# A minibinder against a bacterial ribonuclease P protein

The binder covered a surface where a helix, several strands and their adjoining loops present nonpolar side chains amid lysines and arginines. This surface belongs to the ribonuclease P protein component of an unclassified Candidatus Peregrinibacteria bacterium, and the sequence used may be one domain of it. All structures and binding effects described here were computed, not measured.

Target sequence: MLKKIHRLTTKEVKRVLGRNRQFATAFFLVKFLVNRQKFSRFSILVSAKLDNRATQRNLIRRRAYEAIRRNWDKLNSTTDAILIAKRQIIGISYAEIEKDILNLFDKLEKETGRKSEISNS

Starting binder, 73 residues: QSFEELVESAKFLLQFMIENDEDLEELAKKFSPEYVRVFERLLTLFRSGELAKMSREEFELFRDFFLEVYDGQ

Here is the predicted structure of the unmutated complex.
Amino acid sequence: MLKKIHRLTTKEVKRVLGRNRQFATAFFLVKFLVNRQKFSRFSILVSAKLDNRATQRNLIRRRAYEAIRRNWDKLNSTTDAILIAKRQIIGISYAEIEKDILNLFDKLEKETGRKSEISNS
Amino acid sequence: QSFEELVESAKFLLQFMIENDEDLEELAKKFSPEYVRVFERLLTLFRSGELAKMSREEFELFRDFFLEVYDGQ
Repeated sequence: MLKKIHRLTTKEVKRVLGRNRQFATAFFLVKFLVNRQKFSRFSILVSAKLDNRATQRNLIRRRAYEAIRRNWDKLNSTTDAILIAKRQIIGISYAEIEKDILNLFDKLEKETGRKSEISNS
Repeated sequence: QSFEELVESAKFLLQFMIENDEDLEELAKKFSPEYVRVFERLLTLFRSGELAKMSREEFELFRDFFLEVYDGQ
């Protein structure tokens, strides 16, 4: 599970929601800002409309957070980002979520700067 | 945070809620009348190309409503 310091609080999510930087991946709509921390932070939002079962929504969140945690060393940006699950995430495998998270990391890097200027992990 | 940024964010979030097929009647059953009224007003402004008439206070209510609907906790 992703560490609590790497997850956004409600106040931080509200700050990101007021910004106009965004993109989409296959399974997420992403809003973000460049933060002043030493590390990225994330929040995964899953609507009850996607699945009315809390256990299934929590499974989506856990899989997304796990994919982020497992691939932390491939994250070359320092952002606060909210990931809003799209309908297309329903029924897909962990492997497909993980592939999309890696693509999302590449997009965050592209949007916020050059790879060589973010040298640590 | 400029007002133009808030308007652009609101457009993005409203478009997402439209694409996610959010329904005013369903939302009215689950959420406060104040939240549903601001959402309906901002949808009306958005559809007419007048979202710049939104106030900062209306954005804040809409943002809070959006989080109630899409809780990430």

In the starting model, the binder's first and fourth helices lay against target Val13, Lys14, Leu17 and Gly18 and reached the strand residues Gln22, Leu29, Lys31 and Ile84. Binder Glu5 and Asp64 formed salt bridges with target Arg19 and Lys14, respectively. Each round made one mutation in the best design so far and was judged against that design.

## The surface around target Leu17 and the strands

Round 1 introduced L13H, and computed binding went down. Binder Leu13, in the first helix, had packed against target Leu17 and Lys31, whereas the histidine variant could not be placed with confidence. A polar ring probably suited this nonpolar contact less well, and leucine was retained.

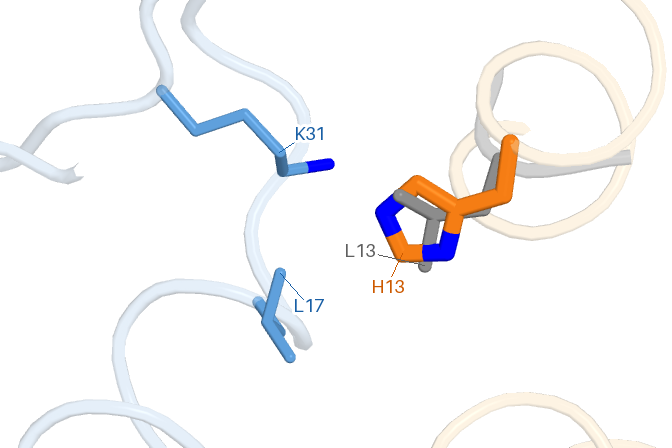
L13H near target Leu17 and Lys31, with the old side chain gray, the new one orange and target residues blue, as in all close-ups. Throughout, dashed lines are the polar contacts of just the one model drawn; a bond that most other predictions lack is treated as absent in the text.

In round 2, F66Y was predicted to diminish binding sharply. Binder Phe66, in the fourth helix, had rested on target Leu17 and Ile84, and the variant had no reliable bound arrangement. Tyrosine adds only a hydroxyl, which may have lacked room or a hydrogen-bond partner among these nonpolar residues. Phenylalanine stayed.

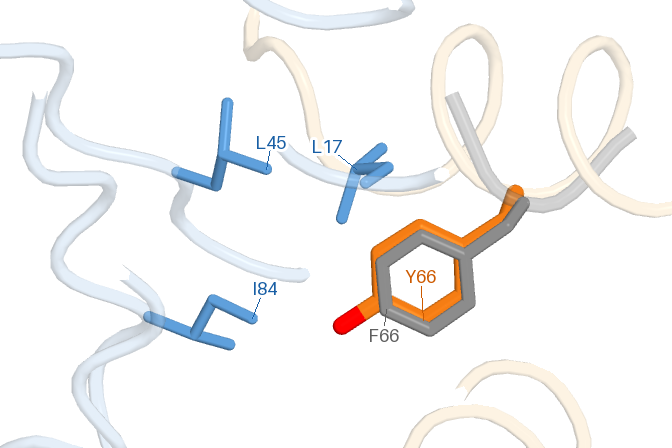
F66Y with target Leu17, Leu45 and Ile84.

With L67D in round 3, the design was much less likely to bind, by the model. Binder Leu67, also in the fourth helix, had covered target Val13, Lys14 and Leu17; with aspartate, the placement became uncertain. Losing nonpolar contact and burying a charge presumably outweighed any attraction to Lys14, and the mutation was dropped.

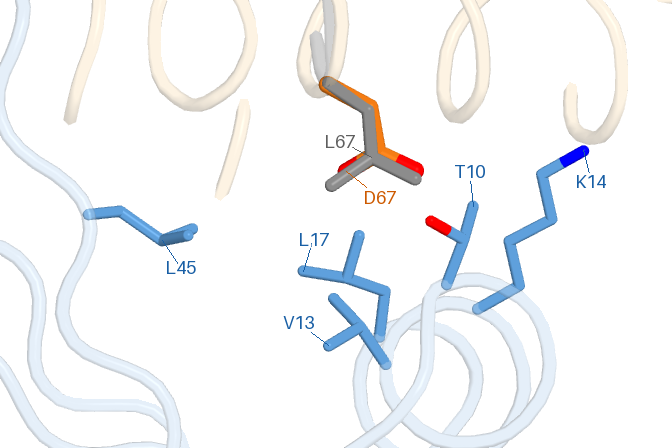
L67D, laid onto the earlier design's pose, with target Thr10, Val13, Lys14, Leu17 and Leu45.

Round 4 tested Y70L, for which computed binding fell steeply. Binder Tyr70, in the C-terminal loop, had lain against target Leu45 and Ser47, but the leucine variant yielded no dependable complex. Nonpolar character alone appeared insufficient here, perhaps because the site needed a large, flat ring. Tyrosine was kept.

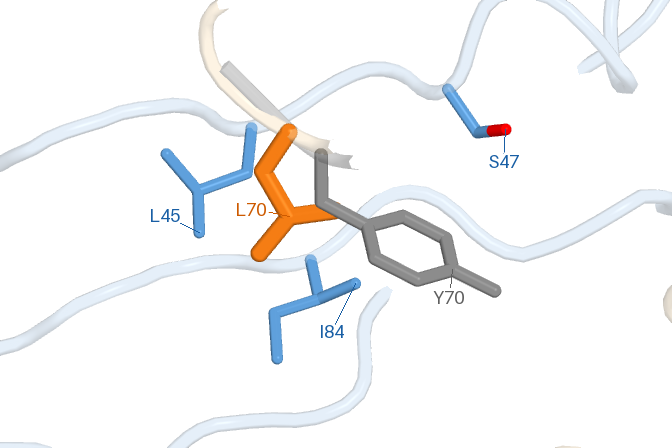
Y70L, superimposed on the earlier design's pose, with target Leu45, Ser47 and Ile84.

R63D, in round 5, was predicted to diminish binding greatly. Binder Arg63, in the fourth helix, had packed on target Lys14 and Leu17 despite sitting close to the lysine's positive charge. Aspartate offered the opposite charge, yet the model could not settle on a complex. Arginine's long side chain may have contributed more through packing than it cost in repulsion, and it remained.

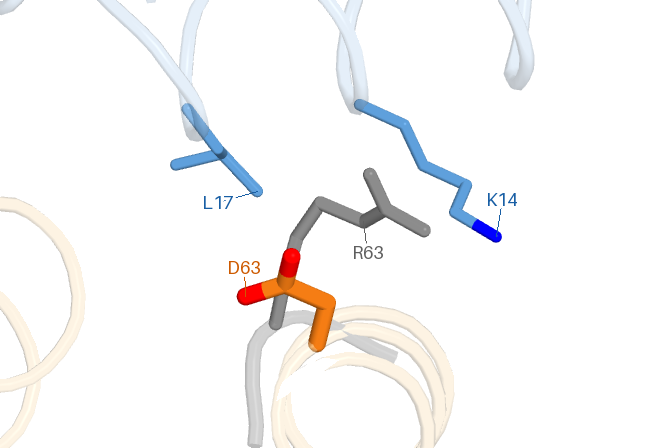
R63D beside target Lys14 and Leu17.

## Target Lys49 and the helix bearing Gly18

L27I was predicted to boost binding in round 6. Binder Leu27, in the second helix, had no consistent target contact, whereas isoleucine packed against target Lys49. Binder Glu5 and Gln73 also gained contacts with target Asn20 and Arg61, respectively, while binder Leu13 left target Lys31 and binder Asp21 lost its backbone hydrogen bond to Lys49. The gain may therefore have reflected a small resettling of the interface. L27I was carried forward.

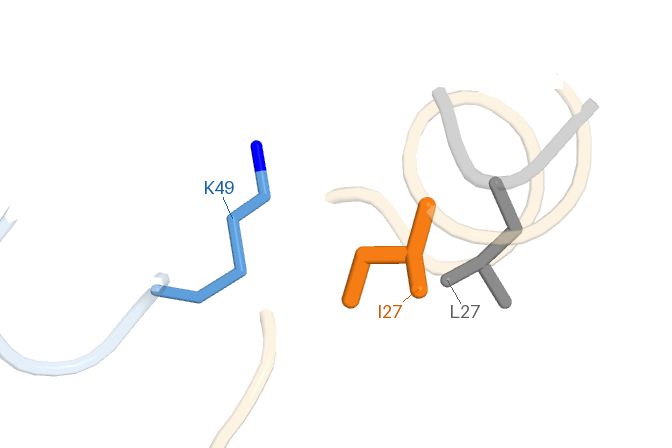
L27I and target Lys49.

Round 7 made L6Q, and computed binding went far down. Binder Leu6, in the first helix, had packed on target Gly18, and the glutamine variant had no convincing placement. Because glycine lacks a side chain, a neighbor can lie directly against its backbone, a fit that leucine probably made better than a flexible, polar residue. Leucine was retained.

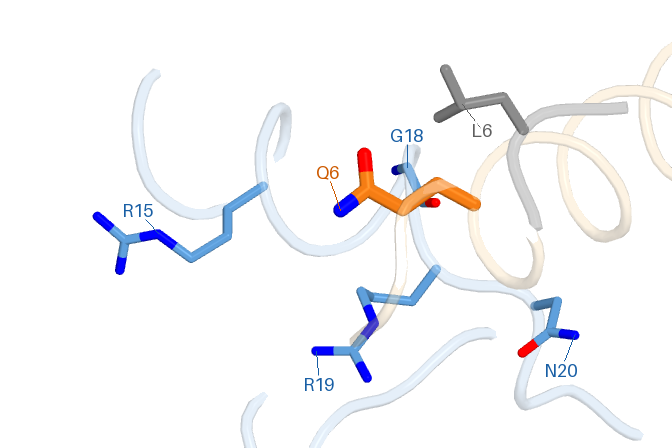
L6Q, overlaid on the earlier design's pose, with target Arg15, Gly18, Arg19 and Asn20.

In round 8, L67Y left the design less likely to bind, by the model. Tyrosine kept the leucine's contacts with target Val13 and Lys14, and both packed on and hydrogen-bonded to target Thr10, but it no longer reached target Leu17. Elsewhere, binder Tyr70 gained a backbone hydrogen bond with target Val46, and binder Gln73 left target Arg61. Together with L67D, this suggested that aliphatic packing on Leu17 mattered more than added polar interactions. Leu67 stayed.

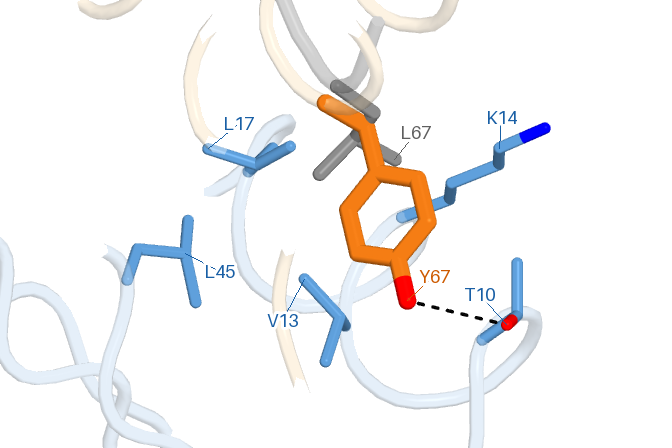
L67Y among target Thr10, Val13, Lys14, Leu17 and Leu45.

## The binder helices, from target Arg87 to Lys14

Computed binding went up with N20E in round 9. Binder Asn20, at the end of the first helix, had hydrogen-bonded to the backbone of target Arg87. Glutamate kept that interaction, added a hydrogen bond through its own backbone, and packed on target Lys86 and Arg87. A negative charge plausibly suited these basic neighbors, although no salt bridge was seen. N20E joined L27I in the best design so far.

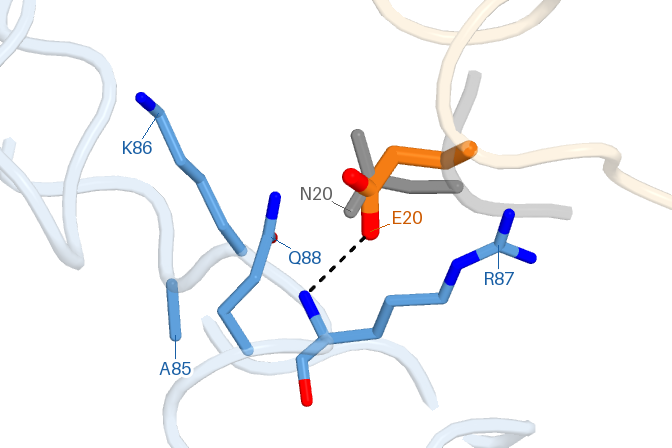
N20E with target Ala85, Lys86, Arg87 and Gln88.

F12M, in round 10, left computed binding essentially unchanged. Binder Phe12, in the first helix, had packed on target Gln22; methionine did likewise and also touched target Asn20, as did binder Glu8. The position seemed to tolerate another sizeable nonpolar side chain, but with no clear advantage the mutation was not adopted.

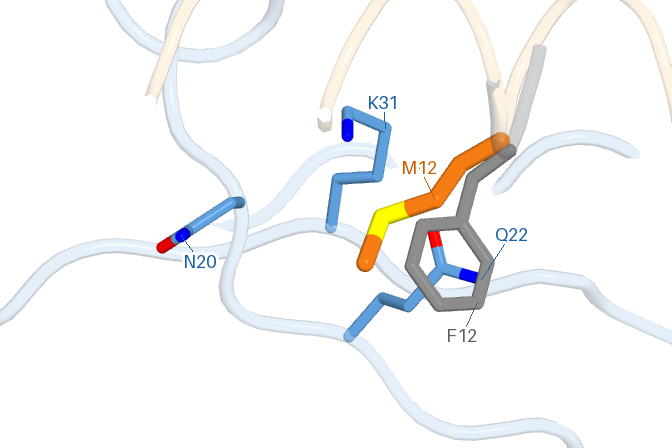
F12M near target Asn20, Gln22 and Lys31.

Round 11 tried R63K, which was predicted to diminish binding. Lysine still packed on target Lys14 and Leu17, without arginine's close approach of like charges. Binder Glu60 gained a salt bridge with target Lys14 and binder Gln1 a hydrogen bond to the target Gly18 backbone, but binder Leu6 lost its packing on Gly18. That loss may have contributed. The penalty was smaller than for aspartate, consistent with a need for length at this position, and arginine was kept.

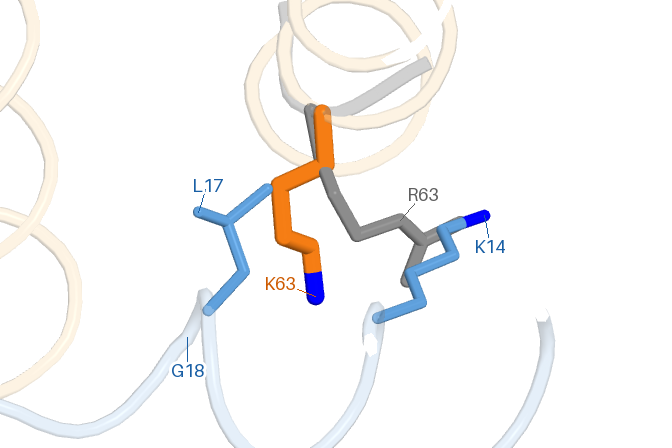
R63K with target Lys14, Leu17 and Gly18.

After F16R in round 12, the design was far less likely to bind, by the model. Binder Phe16, in the first helix, had sat on target Leu29 and Ile84, and no trustworthy complex emerged with arginine. A positive charge was probably ill suited to a nonpolar patch near target Lys86 and Arg87. The mutation was discarded.

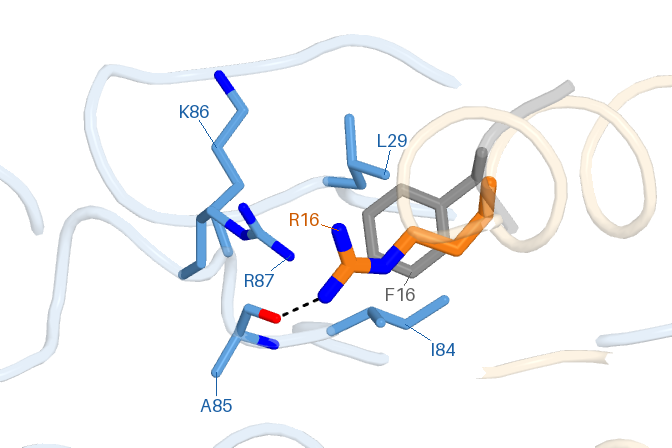
F16R with target Leu29, Ile84, Ala85, Lys86 and Arg87.

In round 13, E20D made little difference to computed binding. Aspartate still packed on target Arg87 and hydrogen-bonded to its backbone, but lost the bond made through the binder's own backbone. It also left target Lys86, which binder Phe16 now touched. The similar results for both acids suggested that charge mattered more than length. Glu20 remained.

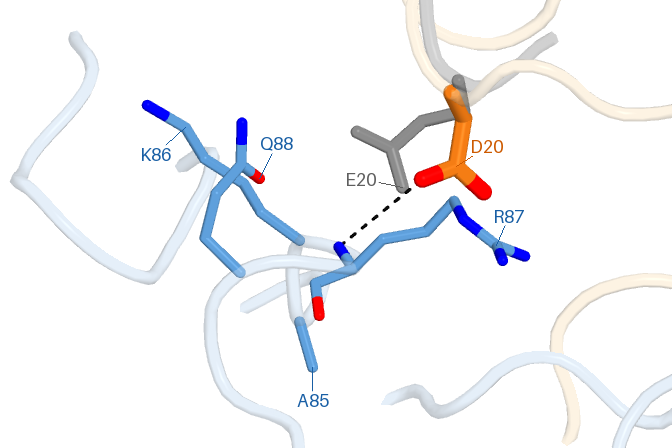
E20D beside target Ala85, Lys86, Arg87 and Gln88.

## Around target residues Leu45 to Lys49

K30Y sent computed binding sharply down in round 14. Binder Lys30, in the second helix, had been close to the like charge of target Lys49, whereas tyrosine made no lasting target contact. Binder Glu22 gained a salt bridge with Lys49, and binder Gln1 a hydrogen bond to the target Gly18 backbone. These seemingly favorable changes did not explain the result. Lysine was retained.

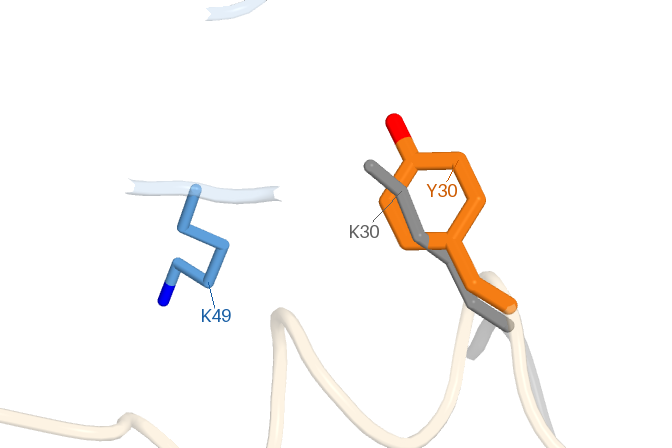
K30Y and target Lys49.

Round 15 introduced Y70H, which was predicted to diminish binding severely. Binder Tyr70 had packed on target Leu45, Ser47 and Ile84, while histidine held no stable contact. Binder Glu20 also lost its own backbone's hydrogen bond to target Arg87, and binder Gln73 left target Arg61. Neither a smaller polar ring nor leucine had substituted for tyrosine, suggesting that both size and aromatic surface counted. Tyr70 stayed.

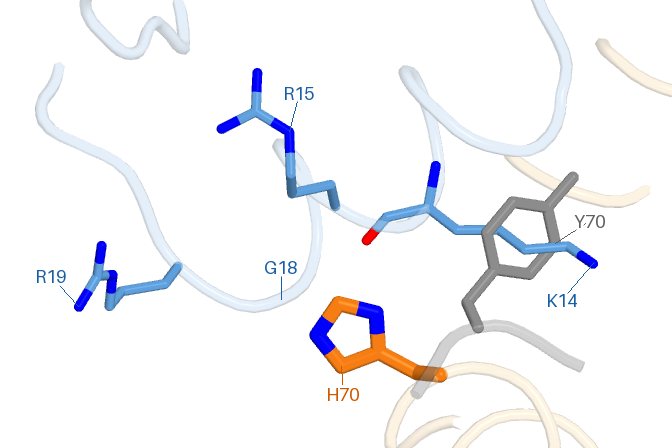
Y70H, with the old binder laid onto the new pose, and target Lys14, Arg15, Gly18 and Arg19.

With D71P in round 16, the design became more likely to bind, by the model. Binder Asp71, in the C-terminal loop, had hydrogen-bonded through its backbone to target Val46 and Arg61. Proline preserved these bonds and added packing on target Ala48. Binder Ser9 also packed on target Gly18, binder Leu67 reached target Leu45, and binder Glu22 formed a salt bridge with target Lys49. Proline's ring may have held the loop in a suitable shape. D71P was kept.

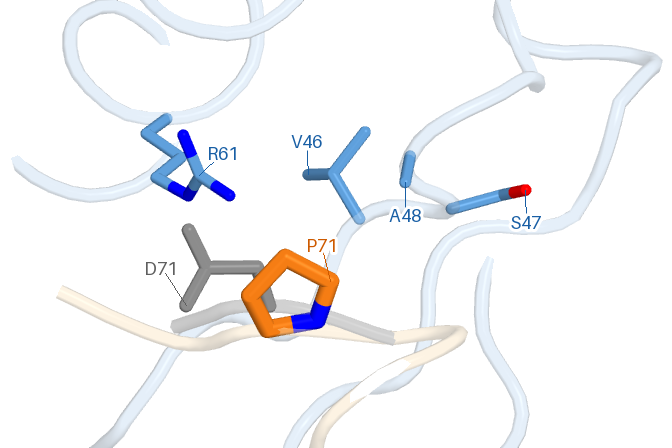
D71P with target Val46, Ser47, Ala48 and Arg61.

## The interface as a whole

The best design overall combined N20E, L27I and D71P. Its computed binding was far above that of the starting design, and its interface was predicted with confidence, although Ile27 no longer made a steady target contact.

Final binder: QSFEELVESAKFLLQFMIEEDEDLEEIAKKFSPEYVRVFERLLTLFRSGELAKMSREEFELFRDFFLEVYPGQ

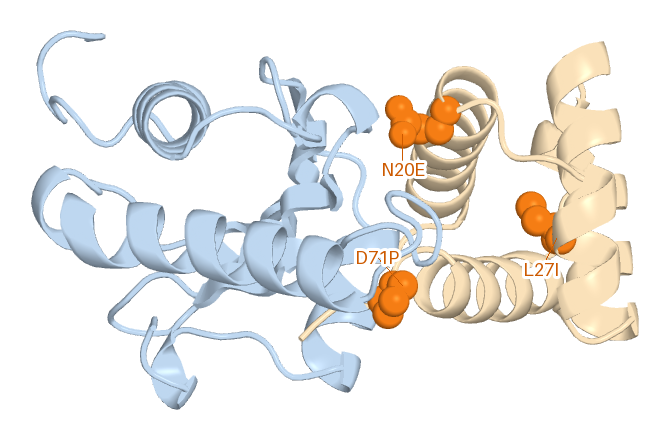
The whole final complex, with the target pale blue, the binder pale orange and side chains that differ from the start as orange spheres.

The predictions favored nonpolar packing on target Leu17, Gly18, Leu29 and Ile84, supplied by binder leucines at 6, 13 and 67 and phenylalanines at 16 and 66. They also favored arginine at binder position 63, tyrosine at 70, proline at 71, isoleucine at 27 and either acid at 20, beside target Arg87. Position 12 accepted phenylalanine or methionine. Salt bridges from binder Glu5, Glu22 and Asp64 complemented the target's basic residues, but were not tested directly.

The predictions argued against polar or charged groups at the nonpolar contacts, even a single hydroxyl at position 66, and against smaller side chains at 70. They also discouraged replacing binder Arg63 or Lys30 merely because a target lysine lay nearby, since every replacement tried lowered computed binding.